# Refining a helical minibinder against an archaeal 4Fe-4S protein

The target is a 4Fe-4S domain-containing protein from Archaea, of which the sequence here may be a single domain. Its binding site is a largely hydrophobic helical surface bordered by loops and charged side chains.

Target sequence: MEDEILEILKKLPGLNCKQCGYNSCEELAGRIAKGLAKFEDCVVIKAGKKVILKIDDKEVPLGKFVQNFMKNVTLGMISSLKEVELKPGSTIELRFKVGEDDLR

Starting sequence of the 87-residue minibinder: MKKFDLNFDLSKFRNKKLRKIAKGFQKSVNKDMREAGDDEDAEQAVKIAMILFKVMAKSQGVSKEDQEAVDQMLKHLEEEADKFKKS

The predicted pose of the binder on its target:
């Protein structure tokens, strides 16, 4: 569907830099919609990922807004604790099992 | 129209570490949602934030009273998000 391609295109940088090997971000979006390419095929996205989400070892693609939101919310909660020491270059990893009450 | 404003009464959290976590959560959610404008991914972001807050709160060993405050704060967040989904 054209709507699916449009949704994917909104999540790409829109630079049309051709470094992914396609002629435009619209072409990449079309291939992603068909299952023939991945968001990580965009060099800019691969280089600029702020947050990686995995569910059962499968990476879930996230748009720029969701990545920033997850990063900022996590930092907001964690940086409020005195025992947490963060500096430029620090990495944060969260791993947990999902319980029934987490989904309600 | 209205600004996104999650303004939960943080004094309802009795555990001091949980109160600080909730304060940071509320500040970050408000800032990012106010800056997002009409981003279509906002609903996904709110759902993820609710899960992250639940998980972080559980890590502090919450009392029954603090669990009620967690549930109330998440209800307020969901209500505030619903206003923007309809506007």
């Amino acid at each position: 569907m054209e709507d699916e391609i449009l949704e994917i295109l909104k999540k790409l940088p829109g630079l049309n830099c051709k470094q992914c090997g396609y002629n435009s971000c619209e072409e990449l979006a079309g291939r992603i919609a068909k299952g023939l390419a991945k968001f990580e095929d965009c060099v800019v996205i691969k280089a600029g990922k702020k947050v990686i989400l995995k569910i059962d070892d499968k990476e879930v693609p996230l748009g720029k807004f969701v990545q920033n939101f997850m990063k900022n919310v996590t930092l907001g909660m964690i940086s409020s604790l005195k025992e947490v020491e963060l500096k430029p270059g620090s990495t944060i990893e969260l791993r947990f099992k999902v319980g029934e009450d987490d989904l309600r | 129209m209205k600004k996104f404003d999650l303004n939960f009464d943080l004094s309802k959290f009795r555990n001091k570490k949980l109160r600080k976590i909730a304060k940071g959560f509320q500040k970050s959610v408000n800032k990012d949602m106010r800056e997002a404008g009409d981003d279509e991914d906002a609903e996904q972001a709110v759902k993820i934030a609710m899960i992250l807050f639940k998980v972080m709160a559980k890590s502090q060993g919450v009392s029954k009273e603090d669990q009620e405050a967690v549930d109330q704060m998440l209800k307020h967040l969901e209500e505030e998000a619903d206003k923007f989904k309809k506007s």

The site ran from target Phe65 and Phe69, past Val73 and Met77, to the loop residues Leu81 and Glu83, with Phe96 and the Asp101–Arg104 stretch also taking part. The binder met it with its first two helices. All structures here were modeled, and the effects on binding are estimates that no experiment has tested.

Each candidate was made from, and compared with, the best design so far, called the template. Mutations always refer to the binder, and their contact partners belong to the target.

## 1. Asp32→Thr

Asp32, in binder helix 1, packed against target Phe69 and Asn72 and hydrogen-bonded to the latter. Replacing it with threonine left predicted binding about the same, so the template stayed. Thr32 kept the hydrogen bond and packed against Phe65 and Phe69, while binder Met56 lost target Ile78. A hydroxyl apparently served Asn72 about as well as a carboxylate.

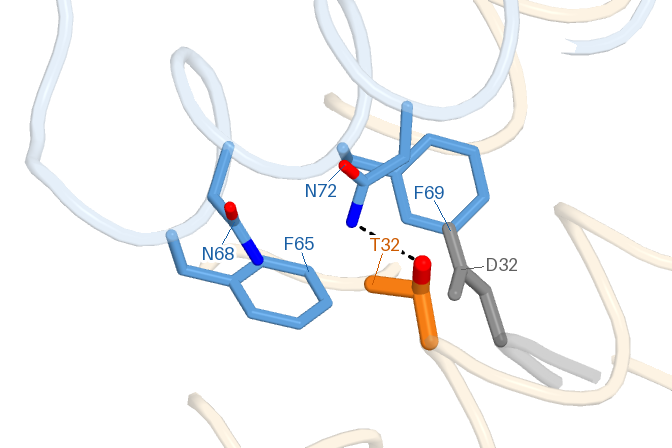
Asp32→Thr near target Phe65, Phe69 and Asn72, with the old side chain gray, the new one orange and target residues blue, as in the other close-ups. Dashes in these pictures mark polar contacts in a single prediction; the text goes by what most predictions agree on, which may be fewer bonds.

## 2. Asp32→Asn and Ile51→Met

Asp32, the partner of target Phe69 and Asn72, was changed together with Ile51, which rested on target Phe96 from helix 2. The calculation had no real preference, and neither mutation was kept. Asn32 reproduced the aspartate's contacts, and the longer Met51 reached Asp102 as well as Phe96. Losses elsewhere may have offset this: binder Asp39 left target Phe65, and binder Lys58 lost its salt bridge to Asp101.

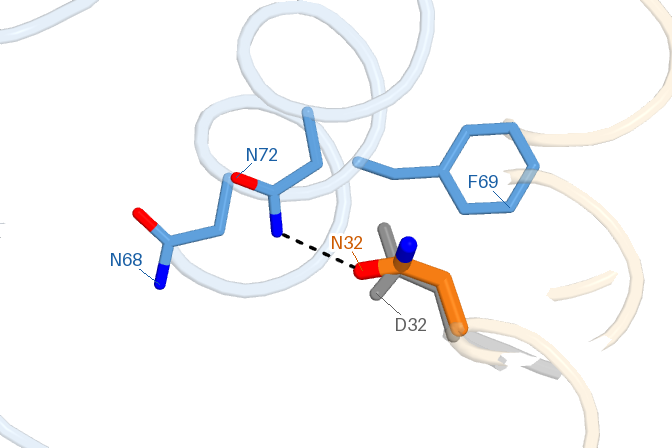
Asp32→Asn beside target Asn68, Phe69 and Asn72.

## 3. Lys20→Asn, Phe25→Val and Asp39→Tyr

In helix 1, Lys20 packed against target Ser80 and made a backbone hydrogen bond with it, close to the like-charged Lys82. Phe25 covered target Val73 and Met77, and Asp39, in helix 2, touched Phe65.

This combination was predicted to diminish binding and was dropped. Asn20 kept only the packing, Val25 reached only Met77, and Tyr39 found no steady partner. Binder Lys17 and Phe53 also lost target Leu81 and Met77, respectively. Removing a large ring from the hydrophobic center was a plausible cause, though no mutation was tested alone.

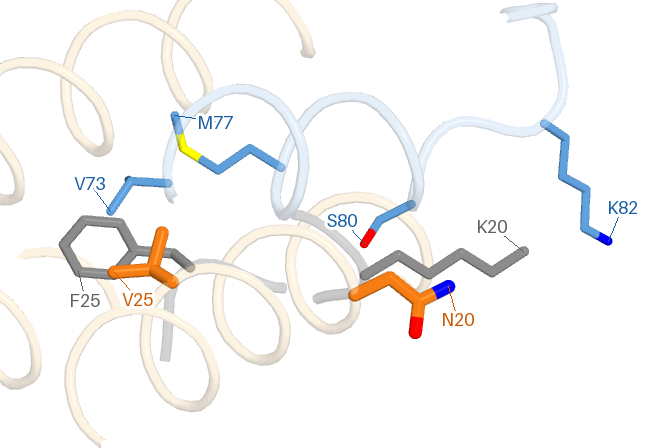
Phe25→Val and Lys20→Asn with target Val73, Met77, Ser80 and Lys82.

## 4. Ala45→Val, Ile51→Thr and Phe53→Tyr

All three positions lay in helix 2: Ala45 against target Phe65 and Phe69, Ile51 against Phe96, and Phe53 against Met77. The candidate was a far poorer predicted binder and was discarded. The model could not place it reliably, so its contacts were unknown. Valine may have crowded the two target rings, or the added hydroxyls may have been ill suited to nonpolar neighbors.

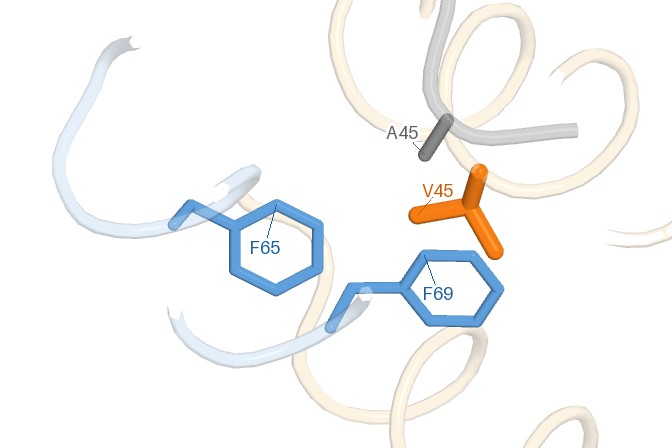
Ala45→Val next to target Phe65 and Phe69.

## 5. Asp41→Glu and Ala45→Gln

Asp41 touched target Val66, one helical turn from where Ala45 met Phe65 and Phe69. With both side chains lengthened, the design was much less likely to bind, by the model, and the template stood. No dependable binding arrangement emerged. Ala45 had been enlarged in this candidate and the previous one, suggesting limited room there, although Glu41 could also have contributed.

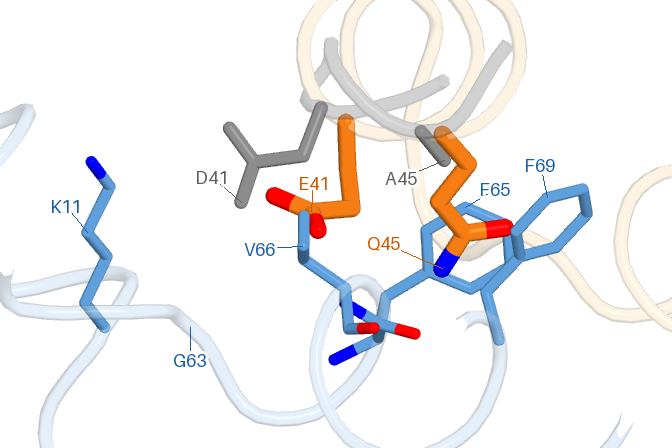
Asp41→Glu and Ala45→Gln, laid onto the template's pose, near target Phe65, Val66 and Phe69.

## 6. Lys20→Leu and Lys54→Arg

Lys20 contacted target Ser80, with the positive charge of Lys82 nearby. Lys54, in helix 2, packed against target Asp102 and hydrogen-bonded to the backbone of Asp101, Asp102 and Arg104.

The pair was predicted to boost binding and became the template. Leu20 only grazed Ser80, Arg54 kept the Asp102 packing without the hydrogen bonds, and binder Ala49 gained target Val73. Relief of repulsion from Lys82 may have helped, as may leucine's strong helix preference. Candidate 3 had also removed that charge, amid other changes, without a net gain, and neither mutation here could be credited alone.

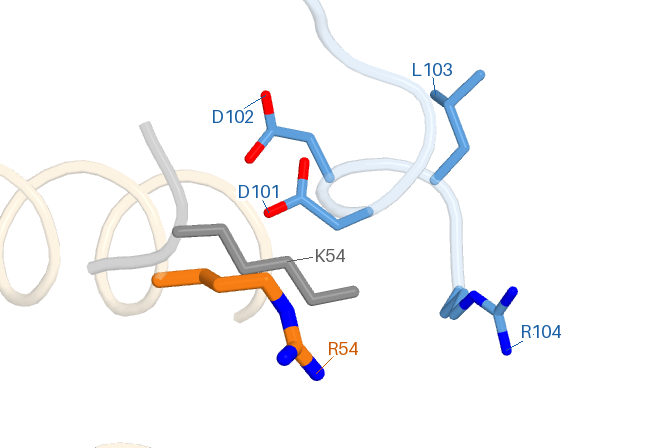
Lys54→Arg beside target Asp101, Asp102 and Arg104.

## 7. Lys17→Arg

In the new template, Lys17 of helix 1 formed a salt bridge with target Glu83. Arginine made no appreciable difference to predicted binding and was not adopted. It packed against Leu81 but lacked the salt bridge, so one interaction may have compensated for the other.

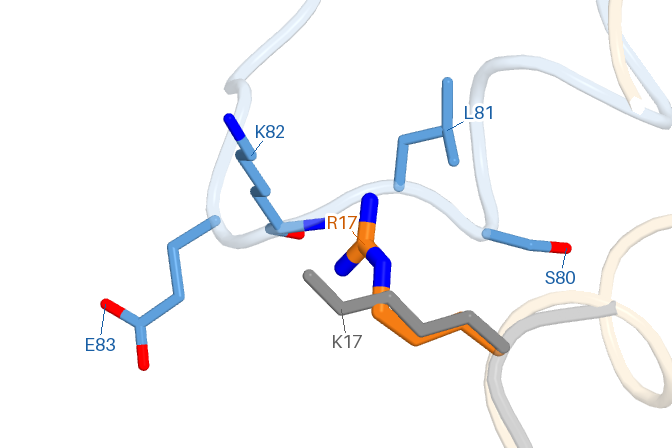
Lys17→Arg by target Ser80, Leu81, Lys82 and Glu83.

## 8. Ser28→Thr

Ser28, in helix 1, hydrogen-bonded to the backbone of target Asn72 and packed against Val73. The threonine candidate was neither favored nor disfavored by the calculation, and serine stayed. Thr28 packed against Asn72 and Val73 without the hydrogen bond; its extra methyl group perhaps made up the difference.

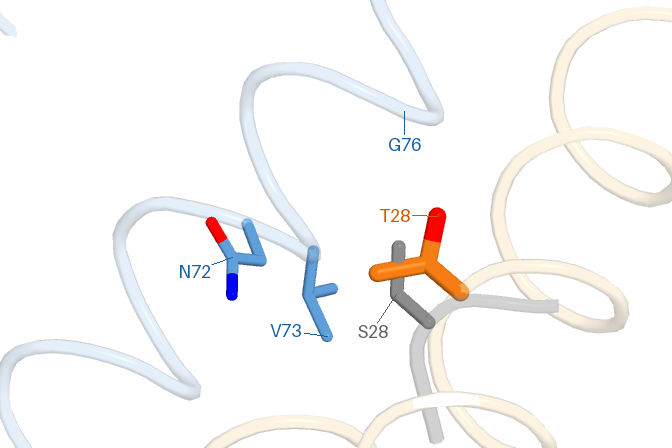
Ser28→Thr facing target Asn72, Val73 and Gly76.

## 9. Ile21→Ala, Glu35→Ala and Ala45→Thr

Ile21, in helix 1, lay against target Met77 and Leu81, while Glu35 had no steady partner. Ala45 touched target Phe65, Val66 and Phe69. The result was a poorer predicted binder, which was set aside.

Ala21 no longer reached Leu81, Ala35 remained unengaged, and Thr45 lost Val66. Nearby, binder Asp39, Asp41 and Ala42 lost their target contacts as Glu40 met Phe65. Reduced hydrophobic coverage at position 21 and extra bulk at 45 were both reasonable suspects.

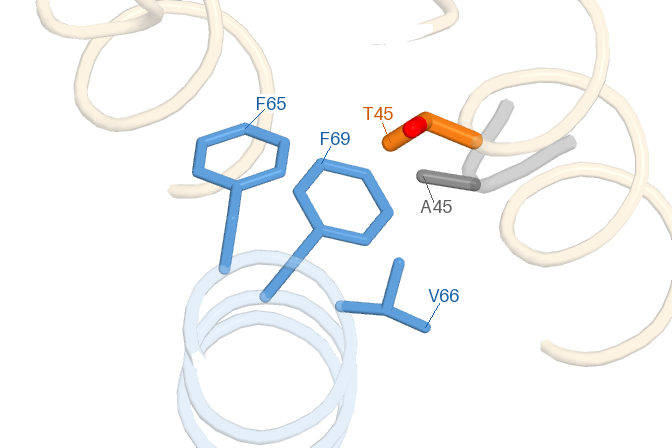
Ala45→Thr near target Phe65, Val66 and Phe69, with the template laid onto the candidate's pose.

## 10. Asp32→Asn

This time Asp32, still packed against target Phe69 and hydrogen-bonded to Asn72, was changed to asparagine alone. Predicted binding held roughly steady, as did the template. The amide made the same contacts, suggesting that the negative charge was dispensable. Binder residues 39 to 42 rearranged their contacts just as in candidate 9, so that shift probably did not explain the earlier decline.

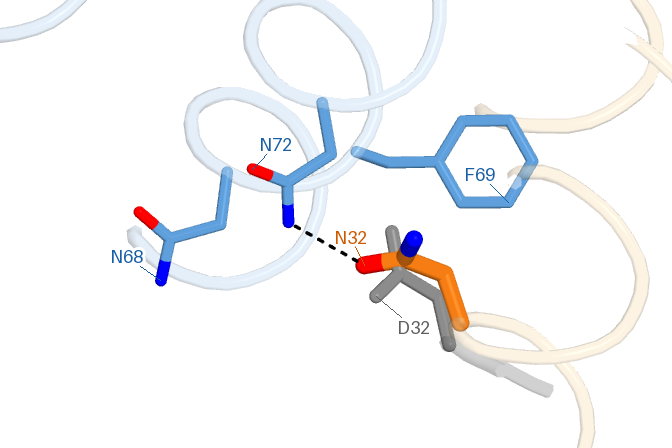
Asp32→Asn with target Asn68, Phe69 and Asn72.

## 11. Asp32→Asn, Asp39→Ala and Met50→Lys

Asp32 contacted target Phe69 and Asn72, Asp39 touched Phe65, and Met50, in helix 2, had no steady partner. The calculation favored this candidate, and all three mutations entered the template.

Asn32 preserved its contacts, Ala39 let go of Phe65, and Lys50 hydrogen-bonded to the backbone of target Arg104. Among other shifts, binder Val29 took over from Ala49 against target Val73. Since Asn32 alone had been neutral, the gain probably involved the other mutations. Lysine's long reach to a backbone carbonyl offered one explanation, but its effect was not isolated.

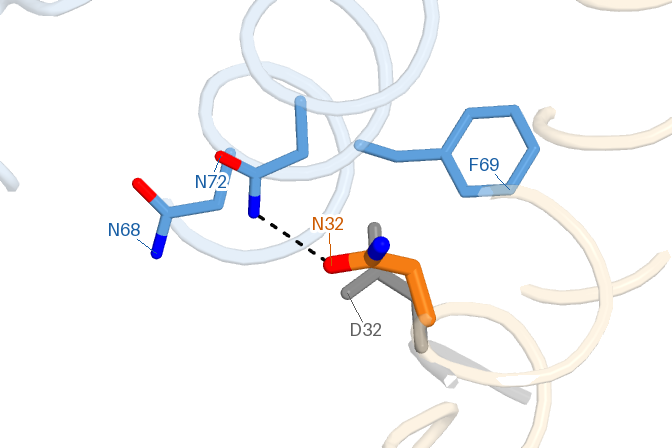
Asp32→Asn alongside target Asn68, Phe69 and Asn72.

## 12. Gly24→His, Met33→Tyr and Asp41→Phe

Gly24, in helix 1, lightly brushed target Gly76 and Met77. Met33 packed against target Phe69, and Asp41 now touched Phe65. Installing rings at all three positions was predicted to diminish binding sharply, and none was retained. The complex was too uncertain for contacts to be assigned. A glycine facing a glycine often lets helices approach closely, so His24 may have wedged them apart, though either other ring could have clashed too.

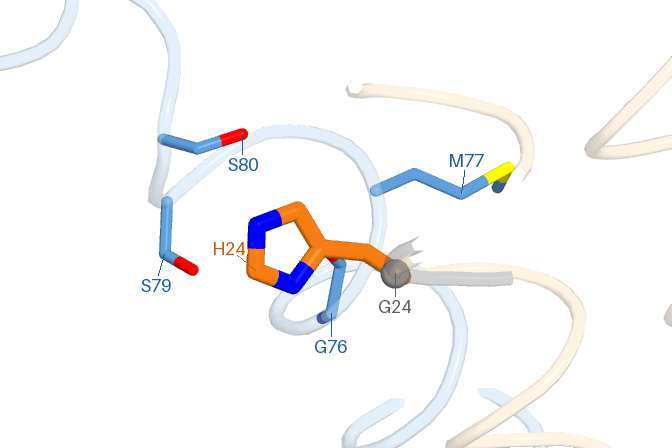
Gly24→His, laid onto the template's pose, opposite target Gly76, Met77 and Ser80.

## 13. Lys17→Arg

In this template, Lys17 both packed against target Leu81 and formed a salt bridge with Glu83. By the model, the arginine version was about as likely to bind, so lysine remained. Arg17 made the same contacts, suggesting that either long, positive side chain suited this loop.

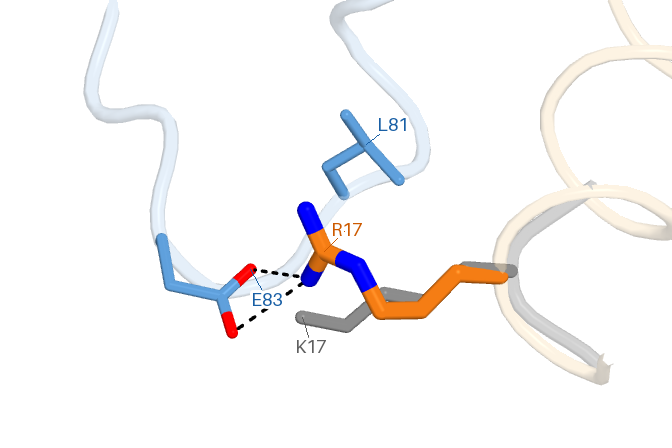
Lys17→Arg with target Leu81 and Glu83.

## 14. Glu40→Arg

Glu40, early in helix 2, had no steady target contact. Reversing its charge had little effect on predicted binding, and the mutation was not kept. Arg40 found no lasting partner either, which probably explained the indifference, although binder Phe53 regained target Met77.

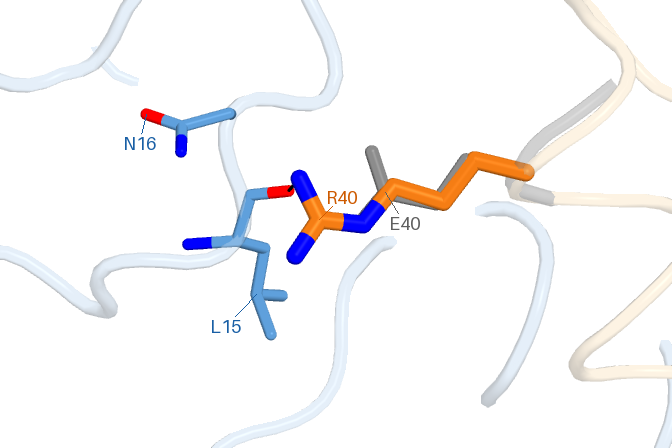
Glu40→Arg near target Leu15 and Asn16, with the template laid onto the candidate's pose.

## 15. Met1→Gly

Met1, in the loop at the binder's N-terminus, made no steady contact with the target. The glycine candidate was a better predicted binder and took over as the template. Gly1 was equally unengaged, and the only addition was packing between binder Met56 and target Leu94. The contacts did not explain how this remote mutation helped.

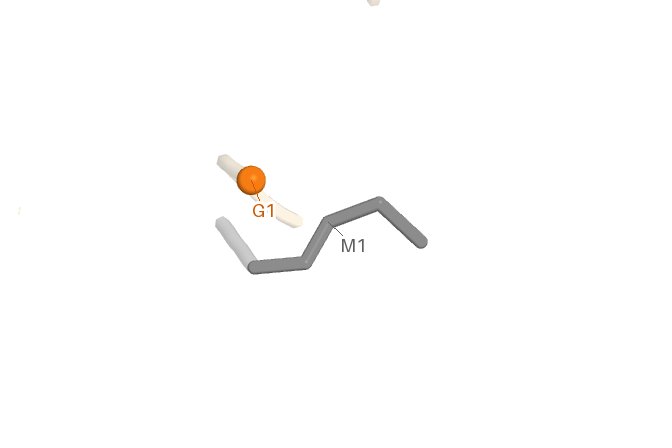
Met1→Gly, with no target residue close enough to be drawn.

## 16. Val29→Ile and Leu52→Arg

Val29, in helix 1, packed against target Val73. Leu52, in helix 2, made only glancing contact with target Met70, Thr74, Met77 and Leu94. The calculation strongly disfavored the pair, leaving the template in place.

Ile29 switched to Phe69 and Arg52 hydrogen-bonded to Thr74, while binder Lys17 and Met56 lost their packing against target Leu81 and Leu94, respectively. Putting a charge in such nonpolar surroundings likely cost more than a hydrogen bond repaid, though Ile29 may have shared the blame.

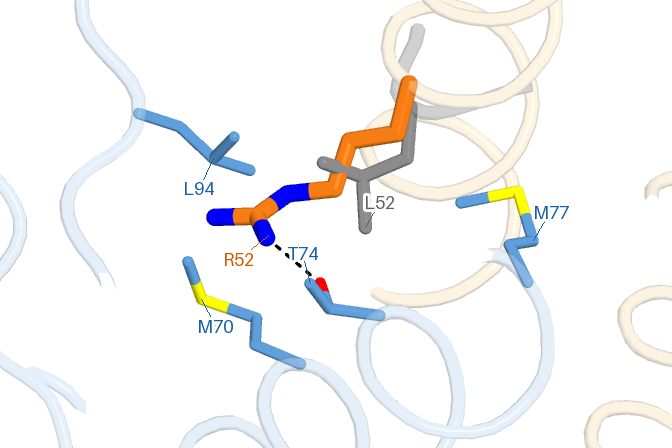
Leu52→Arg among target Met70, Thr74, Met77 and Leu94.

## 17. Ser28→Gly and Val29→Leu

Ser28 hydrogen-bonded to the backbone of target Asn72, and both it and Val29 packed against Val73. This candidate was less likely to bind, by the model, and was passed over.

Gly28 scarcely reached Asn72 or Val73, and Leu29 turned to Phe69. Binder Leu20 gained a backbone hydrogen bond with target Ser80, but Lys17 lost Leu81, and Met56 lost Ile78 and Leu94. Glycine may have loosened the helix. Alternatively, added bulk at 29 may have shifted the binder, since Ile29 had accompanied similar losses.

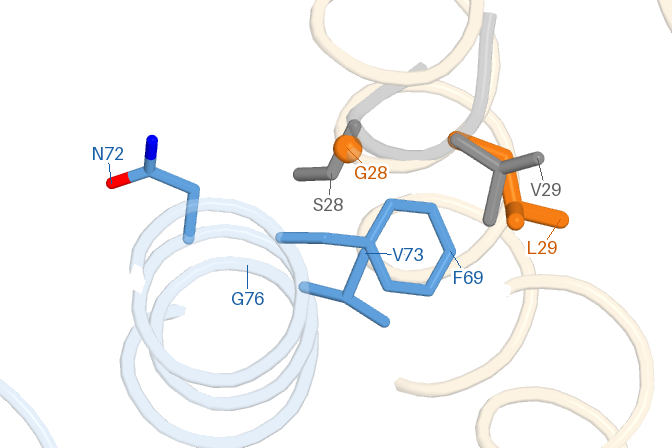
Ser28→Gly and Val29→Leu with target Phe69, Asn72, Val73 and Gly76.

## 18. Glu40→Arg

Glu40, still without a steady target partner, was changed to arginine in the template carrying Gly1. Once more, predicted binding was essentially unchanged and the template stayed. Arg40 engaged nothing consistently, supporting the inference that charge mattered little here.

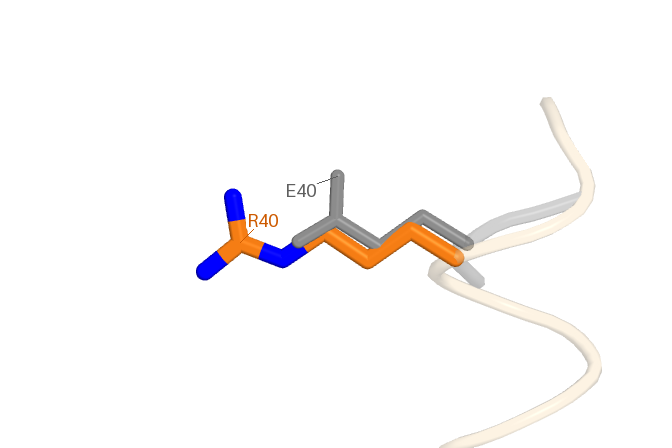
Glu40→Arg, with no target residue near enough to appear.

## 19. Asn7→Val

Asn7 sat in the binder's N-terminal loop without steady target contact. Valine gave a comparable predicted binder and was not carried forward. Val7 also stayed clear of the target. Binder Ser28 lost its hydrogen bond to target Asn72 at no evident cost, echoing candidate 8.

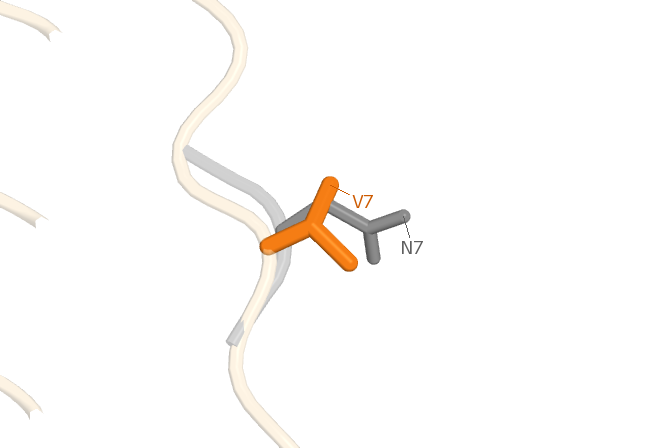
Asn7→Val, with no target residue within drawing range.

## The final design

Candidate 15 was the best overall and a far better predicted binder than the starting design, with a confidently modeled interface. It carried Met1→Gly, Lys20→Leu, Asp32→Asn, Asp39→Ala, Met50→Lys and Lys54→Arg.

Final sequence: GKKFDLNFDLSKFRNKKLRLIAKGFQKSVNKNMREAGDAEDAEQAVKIAKILFRVMAKSQGVSKEDQEAVDQMLKHLEEEADKFKKS

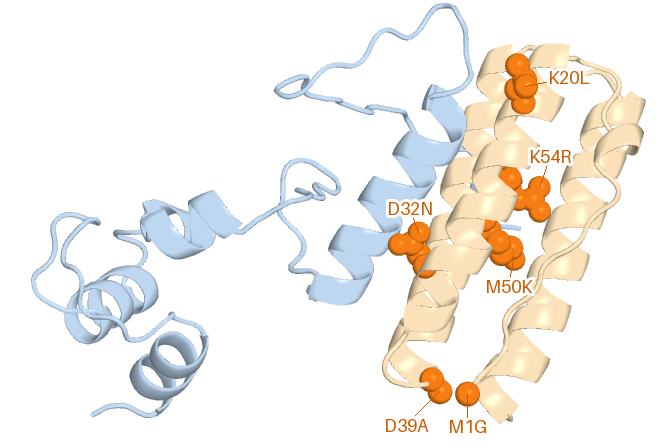
The final complex, with the target pale blue, the binder pale orange and side chains that differ from the start as orange spheres.

## What the predictions favor for this target

The predictions favored keeping the hydrophobic center intact. Binder Ile21, Phe25, Val29, Phe53 and Met56 covered the target surface formed by Val73, Met77, Ile78, Leu81 and Leu94. Binder Met33, Ala45 and Ala49 met target Phe69, Ile48 met Met70, and Ile51 and Val55 met Phe96. Large nonpolar side chains appeared to suit positions 21 and 25, whereas close approaches appeared to need small ones, notably Gly24 and Ala45.

The polar rim allowed more choice. Position 32 accepted Asp, Asn or Thr as a hydrogen-bond partner for target Asn72, position 28 accepted Ser or Thr, and position 17 accepted Lys or Arg near target Glu83. The favored design placed an uncharged residue at 20 and long, positive side chains at 50, 54 and 58, facing the target's Asp101–Arg104 stretch. Binder Arg54 came close to the like-charged target Arg104, which also formed a salt bridge with Asp71 of binder helix 3.

These last cautions came from combined mutations, so each remains an inference. The calculations argued against shrinking positions 21 and 25, putting glycine at 28, enlarging 24, 29 or 45, and placing a charge at 52.